# Mutating a nanobody against a plasmid antidote protein

The target is the antidote protein of a plasmid maintenance system, or possibly one domain of it. The site is mostly helical, with contributions from a strand and a loop.

Target sequence: MYVKIGDEIAFHPGECLEEFVESCRMTPYQLASKIGMDVDYVQGLIDGSQSVTKEFAKTMADHYGFADDGQFWLNLQETFDKKVGDRDV

Starting nanobody: DVQLVESGGGLVQAGGSLRVSCAASGRTSIVNGMGWFRQAPGKEREFVAAINLSGGSTYYADSVKGRFTISRDSAKNTVYLQMNSLKPEDTAVYYCAAGFRRSSLGIRNEAFMAYWGQGTQVTVSS

This is the structural model for those sequences.
Amino acid sequence: MYVKIGDEIAFHPGECLEEFVESCRMTPYQLASKIGMDVDYVQGLIDGSQSVTKEFAKTMADHYGFADDGQFWLNLQETFDKKVGDRDV
Amino acid sequence: DVQLVESGGGLVQAGGSLRVSCAASGRTSIVNGMGWFRQAPGKEREFVAAINLSGGSTYYADSVKGRFTISRDSAKNTVYLQMNSLKPEDTAVYYCAAGFRRSSLGIRNEAFMAYWGQGTQVTVSS
Repeated sequence: MYVKIGDEIAFHPGECLEEFVESCRMTPYQLASKIGMDVDYVQGLIDGSQSVTKEFAKTMADHYGFADDGQFWLNLQETFDKKVGDRDV
Repeated sequence: DVQLVESGGGLVQAGGSLRVSCAASGRTSIVNGMGWFRQAPGKEREFVAAINLSGGSTYYADSVKGRFTISRDSAKNTVYLQMNSLKPEDTAVYYCAAGFRRSSLGIRNEAFMAYWGQGTQVTVSS
């Protein structure tokens, strides 16, 4: 999911997650199973209805080797929230 | 899970050329874009060049267009940045980065780069 805000584009972390699971040749269901997380939550991340949590970021880091307990995922969420927050407030 | 190692940095006189390399190892099949970012002293890190590993499309910052060329080997595990007509303002630490995004905007955006190298220093003397 992405949102246009003037000349800027706000990308929900789910777009990157979707591309990640595709690159791993998995479905979101298979990812949820591999990392031991709720499939509805993982689907919601990809659909843009759920937000990245510290639990998700840490779990991804443990399974796939993202540095700093998965701060990459948290940073994507923070960037999205800031851009959308400016629009939705 | 993906490791990036830069090499080829150094000191060169203005107008000269230098080629930097980035070797990727580990689970490299999961990355869809690779590129170069640079950070000069006292400045924010900025995009330099990137390549889409699927289609081979290349992208450049306006400040380096016509002078720098990004390429990859046939194995797609190593990317190169050929830097010609170097200027003192090209002095920076050059970082290799890789991510999952396939789109032009995603490949050029530092925020979508999940893996980073340690950087290699390029110094252009006047």

Every structure here is computed, and each verdict on binding comes from a prediction, not a measurement. Numbering runs sequentially along each chain, without an antibody scheme. Mutations are always in the nanobody, and the residues they contact are the target's. Each variant is built on and compared with the incumbent, the best design so far.

## CDR1 and CDR3 contacts

Problem: What follows from mutating asparagine 32 to proline, phenylalanine 100 to tyrosine and arginine 101 to asparagine? Asn32 hydrogen-bonds to target Ser23, Phe100 rests on Cys16, Phe20 and Phe66, and Arg101 forms salt bridges with Glu15 and Glu19.

Solution: The variant is a poorer predicted binder, with no reliable pose. Three contacts change together, so none can be singled out.

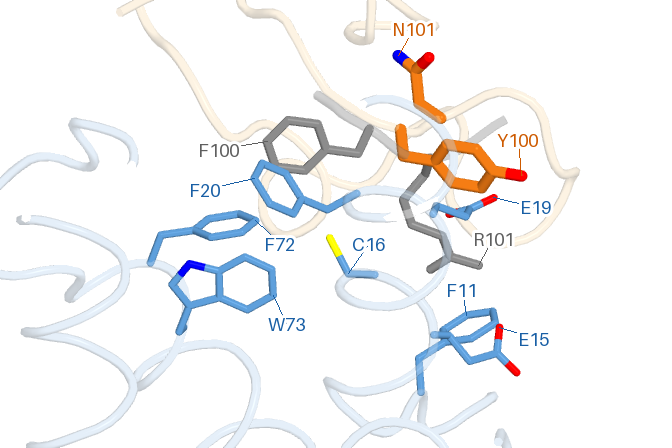
Phenylalanine 100 to tyrosine and arginine 101 to asparagine are overlaid on the incumbent's pose near target Cys16, Glu19 and Phe20, with old side chains gray, new ones orange and target residues blue. In every panel, a dashed line is a polar contact in that particular model; the text goes by what most predictions agree on, which may be fewer bonds.

Problem: How does asparagine 32 to leucine fare with phenylalanine 112 to tryptophan? Asn32 bonds to target Ser23, while Phe112 lies against Phe11 and Leu76.

Solution: The pair is predicted to be damaging, and placement becomes uncertain. Leucine's side chain cannot hydrogen-bond, and tryptophan may be too bulky.

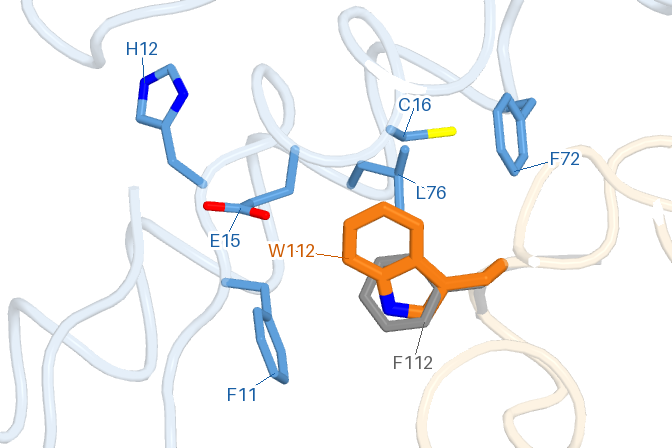
Phenylalanine 112 to tryptophan is shown by target Phe11 and Leu76.

Problem: Arg101 pairs with target Glu15 and Glu19, Leu105 grazes Ile9, and Ala111 brushes Phe72 and Leu76. What about arginine 101 to methionine, leucine 105 to arginine and alanine 111 to valine?

Solution: This is a poorer predicted binder. Without a dependable pose, contacts cannot explain why.

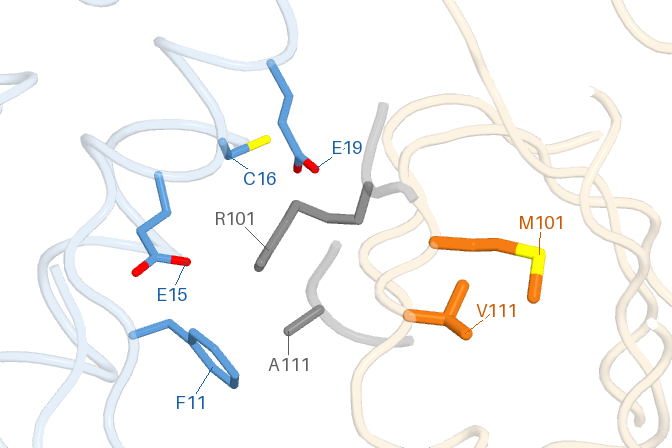
Arginine 101 to methionine and alanine 111 to valine are overlaid on the incumbent's pose, with target Phe11, Glu15 and Glu19.

Problem: Ile30, through its backbone, and Asn32 both hydrogen-bond to target Ser23. What do isoleucine 30 to proline and asparagine 32 to glycine do?

Solution: They are predicted to be damaging and leave the pose unsettled. Proline lacks a backbone NH and glycine a side chain, so both bonds may be at risk.

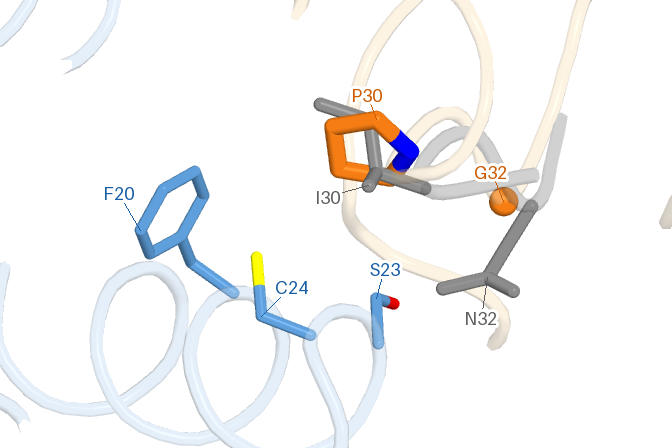
Isoleucine 30 to proline and asparagine 32 to glycine appear near target Phe20, Ser23 and Cys24.

## The C-terminal side of CDR3

Problem: Asn109 has no lasting contact, and Ala111 only skims target Phe72 and Leu76. How do asparagine 109 to aspartate and alanine 111 to valine perform?

Solution: The pair is predicted to be advantageous and becomes the incumbent. Val111 settles against target Leu76 and Thr79, while Asp109 stays clear. Valine's extra carbons probably fill space, though neither mutation is tested alone.

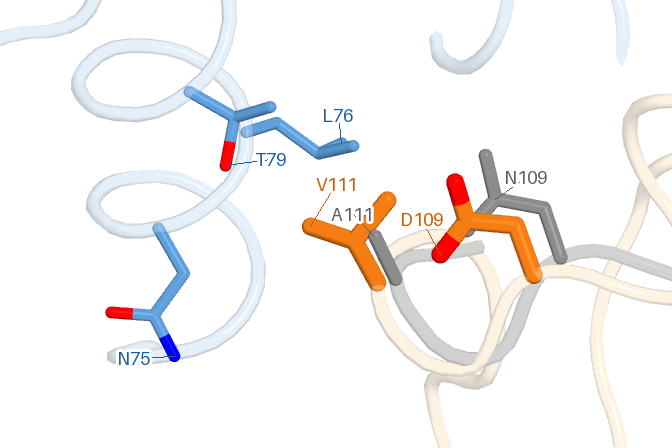
Alanine 111 to valine and asparagine 109 to aspartate are shown with target Asn75, Leu76 and Thr79.

Problem: What results from asparagine 32 to glutamine and alanine 114 to valine? Asn32 bonds to target Ser23, and Ala114 sits against Phe66 and Phe72.

Solution: A much poorer predicted binder results, with no trustworthy pose. Glutamine may overreach the serine, or valine may crowd the rings.

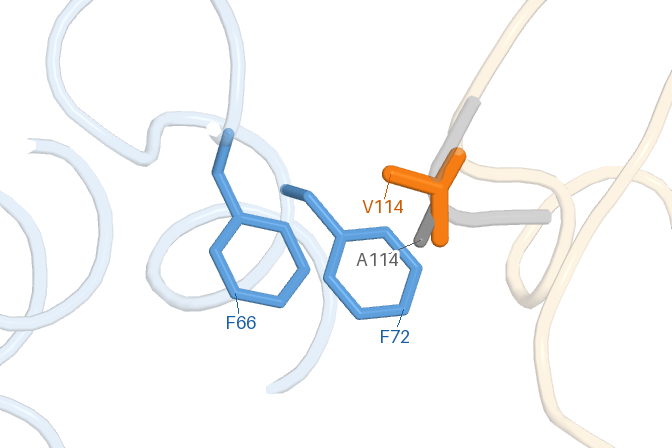
Alanine 114 to valine is shown beside target Phe66 and Phe72.

Problem: Val111 touches target Leu76 and Thr79, Ala114 touches Phe66 and Phe72, and Tyr115 touches Phe66. How do valine 111 to serine, alanine 114 to threonine and tyrosine 115 to phenylalanine compare?

Solution: They are predicted to be severely damaging, and docking is uncertain. New hydroxyls at 111 and 114 may suit this largely nonpolar surface badly.

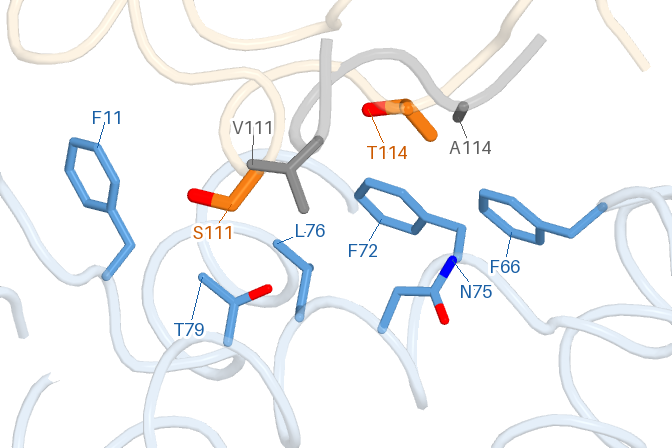
Valine 111 to serine and alanine 114 to threonine appear with target Phe66, Phe72 and Leu76.

Problem: What about asparagine 52 to serine, arginine 101 to methionine and leucine 105 to arginine? Asn52 in CDR2 makes no steady contact, Arg101 meets target Phe11, Glu15 and Glu19, and Leu105 grazes Ile9.

Solution: The variant is a far poorer predicted binder. No reliable pose emerges, so the cause stays open.

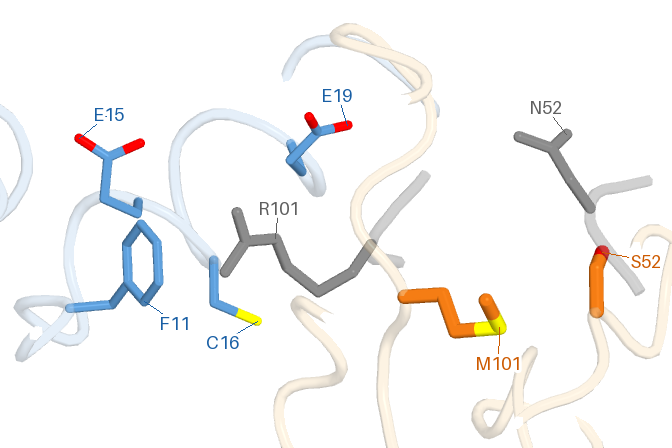
Arginine 101 to methionine and asparagine 52 to serine are shown with target Phe11, Glu15 and Glu19.

Problem: Val111 lies on target Leu76 and Thr79, Ala114 on Phe66 and Phe72, and Tyr115 on Phe66. What follows from valine 111 to leucine, alanine 114 to asparagine and tyrosine 115 to histidine?

Solution: These are predicted to be highly damaging, with placement in doubt. Every variant enlarging Ala114 fares badly, suggesting tight space, although other mutations always accompany it.

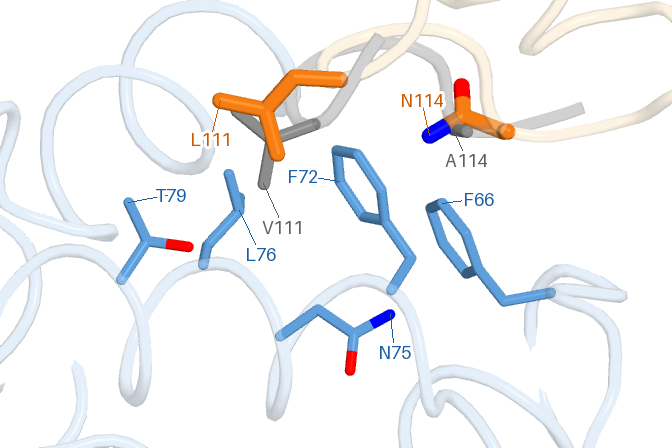
Valine 111 to leucine and alanine 114 to asparagine appear near target Phe66, Phe72 and Leu76.

Problem: How do arginine 101 to methionine, isoleucine 107 to methionine and valine 111 to proline fare? Arg101 meets target Phe11, Glu15 and Glu19, Ile107 has no regular partner, and Val111 meets Leu76 and Thr79.

Solution: They give a much poorer predicted binder that cannot be placed with confidence. Proline could distort CDR3, but its effect is not isolated.

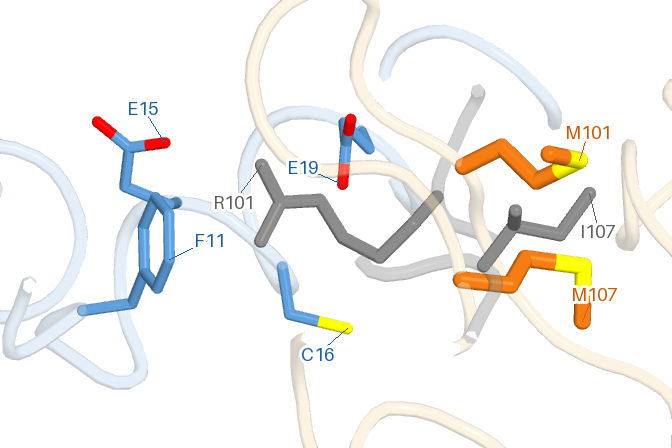
Arginine 101 to methionine and isoleucine 107 to methionine are overlaid on the incumbent's pose, with target Phe11, Glu15 and Glu19.

## Around the target's Phe11 and Leu76

Problem: Ser54 and Ile107 lack steady contacts, and Phe112 rests on target Phe11 and Leu76. What do serine 54 to arginine, isoleucine 107 to leucine and phenylalanine 112 to tyrosine do?

Solution: This better predicted binder becomes the incumbent. Tyr112 keeps both partners, Arg54 just reaches target Ser23, and Leu107 stays clear. Arg101 loses its salt bridge to Glu15, and Arg102 a hydrogen bond to Ser23. The contacts do not explain the gain.

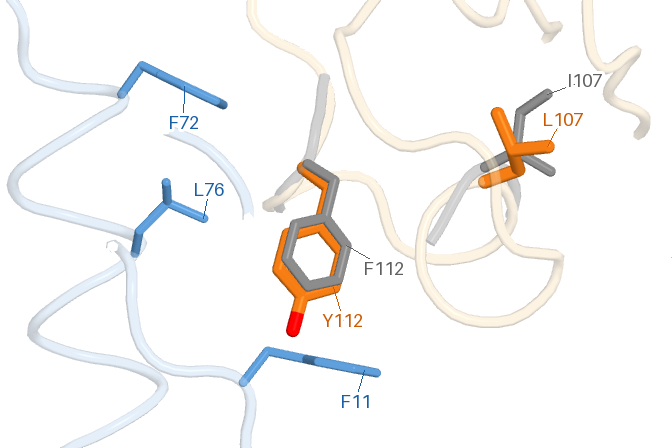
Phenylalanine 112 to tyrosine and isoleucine 107 to leucine are shown with target Phe11, Phe72 and Leu76.

Problem: What about serine 29 to tyrosine, isoleucine 30 to leucine and tyrosine 112 to lysine? Ser29 brushes target Ser23, Ile30 lies against Ser23 and Cys24, and Tyr112 covers Phe11 and Leu76.

Solution: The set is predicted to be severely damaging and yields no dependable pose. Putting a charge on that hydrophobic patch is one plausible cause.

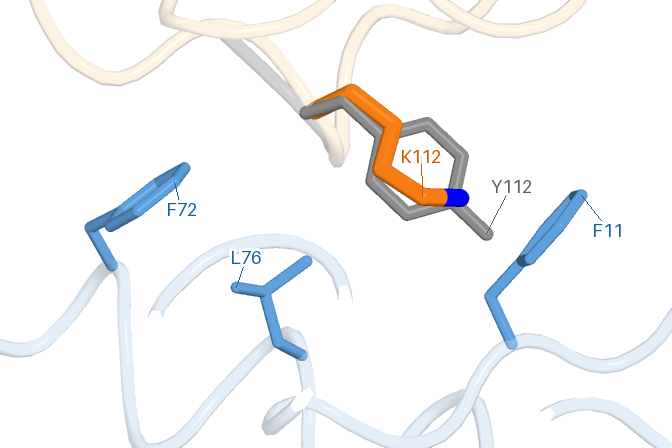
Tyrosine 112 to lysine appears beside target Phe11, Phe72 and Leu76.

Problem: Arg101 touches target Phe11 and Cys16 and pairs with Glu19, while Tyr112 covers Phe11 and Leu76. How do arginine 101 to serine and tyrosine 112 to isoleucine perform?

Solution: The outcome is a far poorer predicted binder. Ser101 only grazes target Glu19, Ile112 shifts to Cys16, and the bond from Asn32 to Ser23 disappears. Despite new contacts elsewhere, the smaller side chains probably leave this surface underfilled.

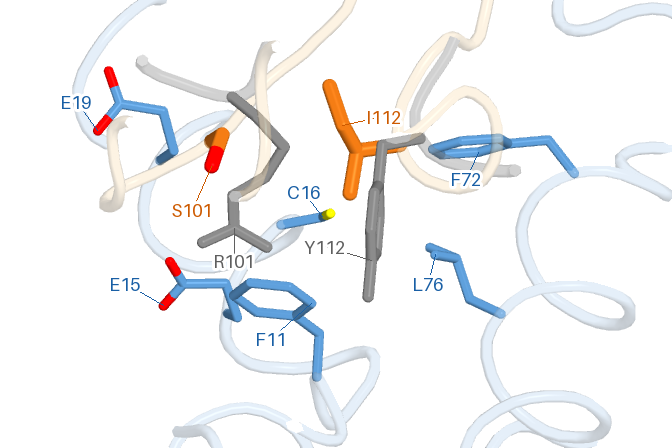
Tyrosine 112 to isoleucine and arginine 101 to serine are shown with target Phe11, Cys16, Glu19 and Leu76.

Problem: What results from arginine 102 to tyrosine and tyrosine 112 to asparagine? Arg102 forms salt bridges with target Glu19 and Glu22, and Tyr112 rests on Phe11 and Leu76.

Solution: The pair is predicted to be very damaging. Tyr102 merely skims target Glu19, and Asn112 scarcely reaches Phe72 and Leu76. Arg101 and Leu105 also leave Phe11, suggesting that the ring at 112 supports neighbouring contacts.

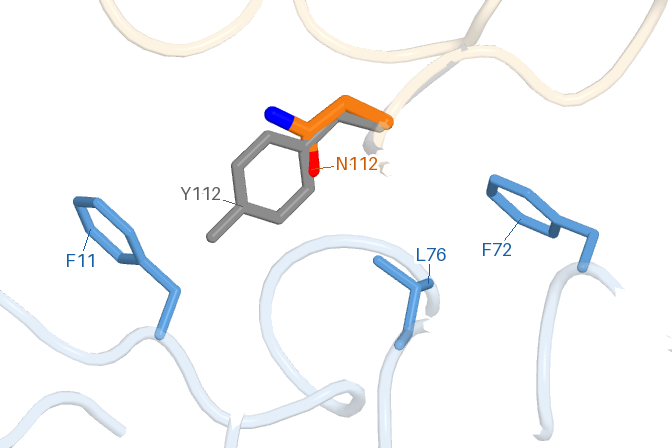
Tyrosine 112 to asparagine appears near target Phe11, Phe72 and Leu76.

## The N-terminal side of CDR3

Problem: How do arginine 101 to methionine and glycine 106 to alanine fare? Arg101 touches target Phe11 and Cys16 and pairs with Glu19, while Gly106 has no steady contact.

Solution: They are predicted to be strongly advantageous, and this variant becomes the incumbent. Met101 lies against target Phe11, Glu15 and Cys16, and Ala106 brushes Phe11. Methionine may suit this partly nonpolar spot, and alanine may stiffen the loop. Earlier Met101 variants fare poorly, so any benefit seems to depend on the surrounding sequence.

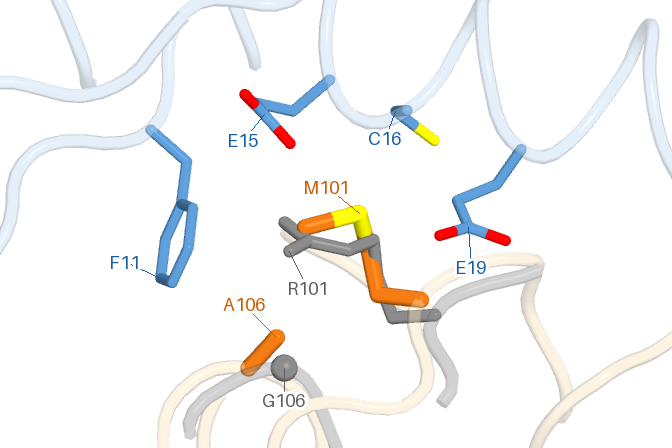
Arginine 101 to methionine and glycine 106 to alanine are shown with target Phe11, Glu15 and Cys16.

Problem: Arg102 pairs with target Glu19 and Glu22, and Leu105 rests on Ile9 and Phe11. What follows from arginine 102 to aspartate and leucine 105 to arginine?

Solution: The pair is predicted to be tolerated, scarcely changing the result, and the incumbent stays. Asp102 loses contact, but Arg105 keeps both partners and hydrogen-bonds to the backbone of target Asp7. Arg54 now pairs with Glu19, which may compensate.

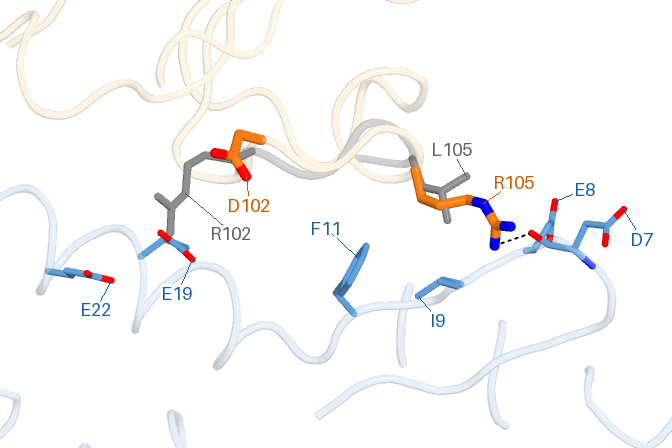
Leucine 105 to arginine and arginine 102 to aspartate appear with target Asp7, Ile9, Phe11, Glu19 and Glu22.

Problem: What about leucine 105 to arginine with arginine 108 to serine? Leu105 touches target Ile9 and Phe11, and Arg108 has no steady partner.

Solution: This is a much poorer predicted binder. Arg105 reaches target Asp7 and Ile9 but leaves Phe11, and Ser108 stays clear. Ile30 and Asn32 both release Ser23, while Asn32 and Arg54 engage Glu19. Since the previous variant accommodates Arg105, losing Arg108 may reshape the loop.

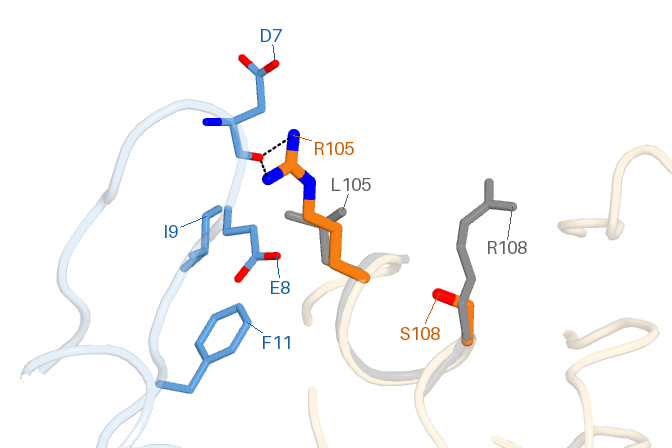
Leucine 105 to arginine and arginine 108 to serine are shown with target Asp7, Ile9 and Phe11.

Problem: Phe100 nestles among target Cys16, Glu19, Phe20, Phe66 and Phe72, and Tyr112 covers Phe11 and Leu76. What do phenylalanine 100 to histidine and tyrosine 112 to isoleucine do?

Solution: They are predicted to be severely damaging, leaving no credible pose. Histidine is probably too polar for this pocket, and isoleucine again removes the ring at 112.

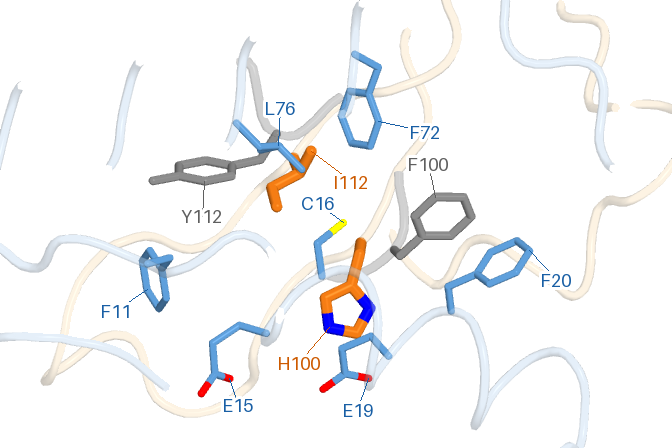
Phenylalanine 100 to histidine and tyrosine 112 to isoleucine are overlaid on the incumbent's pose near target Phe11, Cys16, Phe20 and Leu76.

## The whole interface

The best design carries Arg54, Met101, Ala106, Leu107, Asp109, Val111 and Tyr112. It is a far better predicted binder than the start, with a confidently modelled interface.

Its sequence: DVQLVESGGGLVQAGGSLRVSCAASGRTSIVNGMGWFRQAPGKEREFVAAINLRGGSTYYADSVKGRFTISRDSAKNTVYLQMNSLKPEDTAVYYCAAGFMRSSLALRDEVYMAYWGQGTQVTVSS

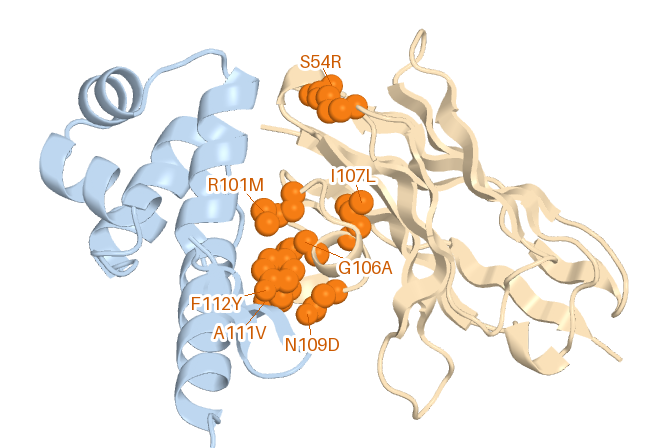
The complex shows the target in pale blue, the nanobody in pale orange and side chains differing from the start as orange spheres.

Because mutations always come in groups, the preferences at single positions are inferences. The predictions favor a largely hydrophobic CDR3: Phe100 among target Cys16, Phe20, Phe66 and Phe72, and phenylalanine or tyrosine at 112 on target Phe11 and Leu76. Around these they favor Met101 together with Ala106, a compact Val111 by target Asn75 and Thr79, and a small Ala114 with Tyr115 by target Phe66. Leu105 covers target Ile9 and Phe11.

On the polar side, they favor keeping the hydrogen bonds from Ile30 and Asn32 to target Ser23, and an arginine near target Glu19, although Arg102 itself appears replaceable. They disfavor variants that replace Asn32, make position 100 more polar, remove the ring at 112, enlarge Ala114 or introduce proline at these contacts.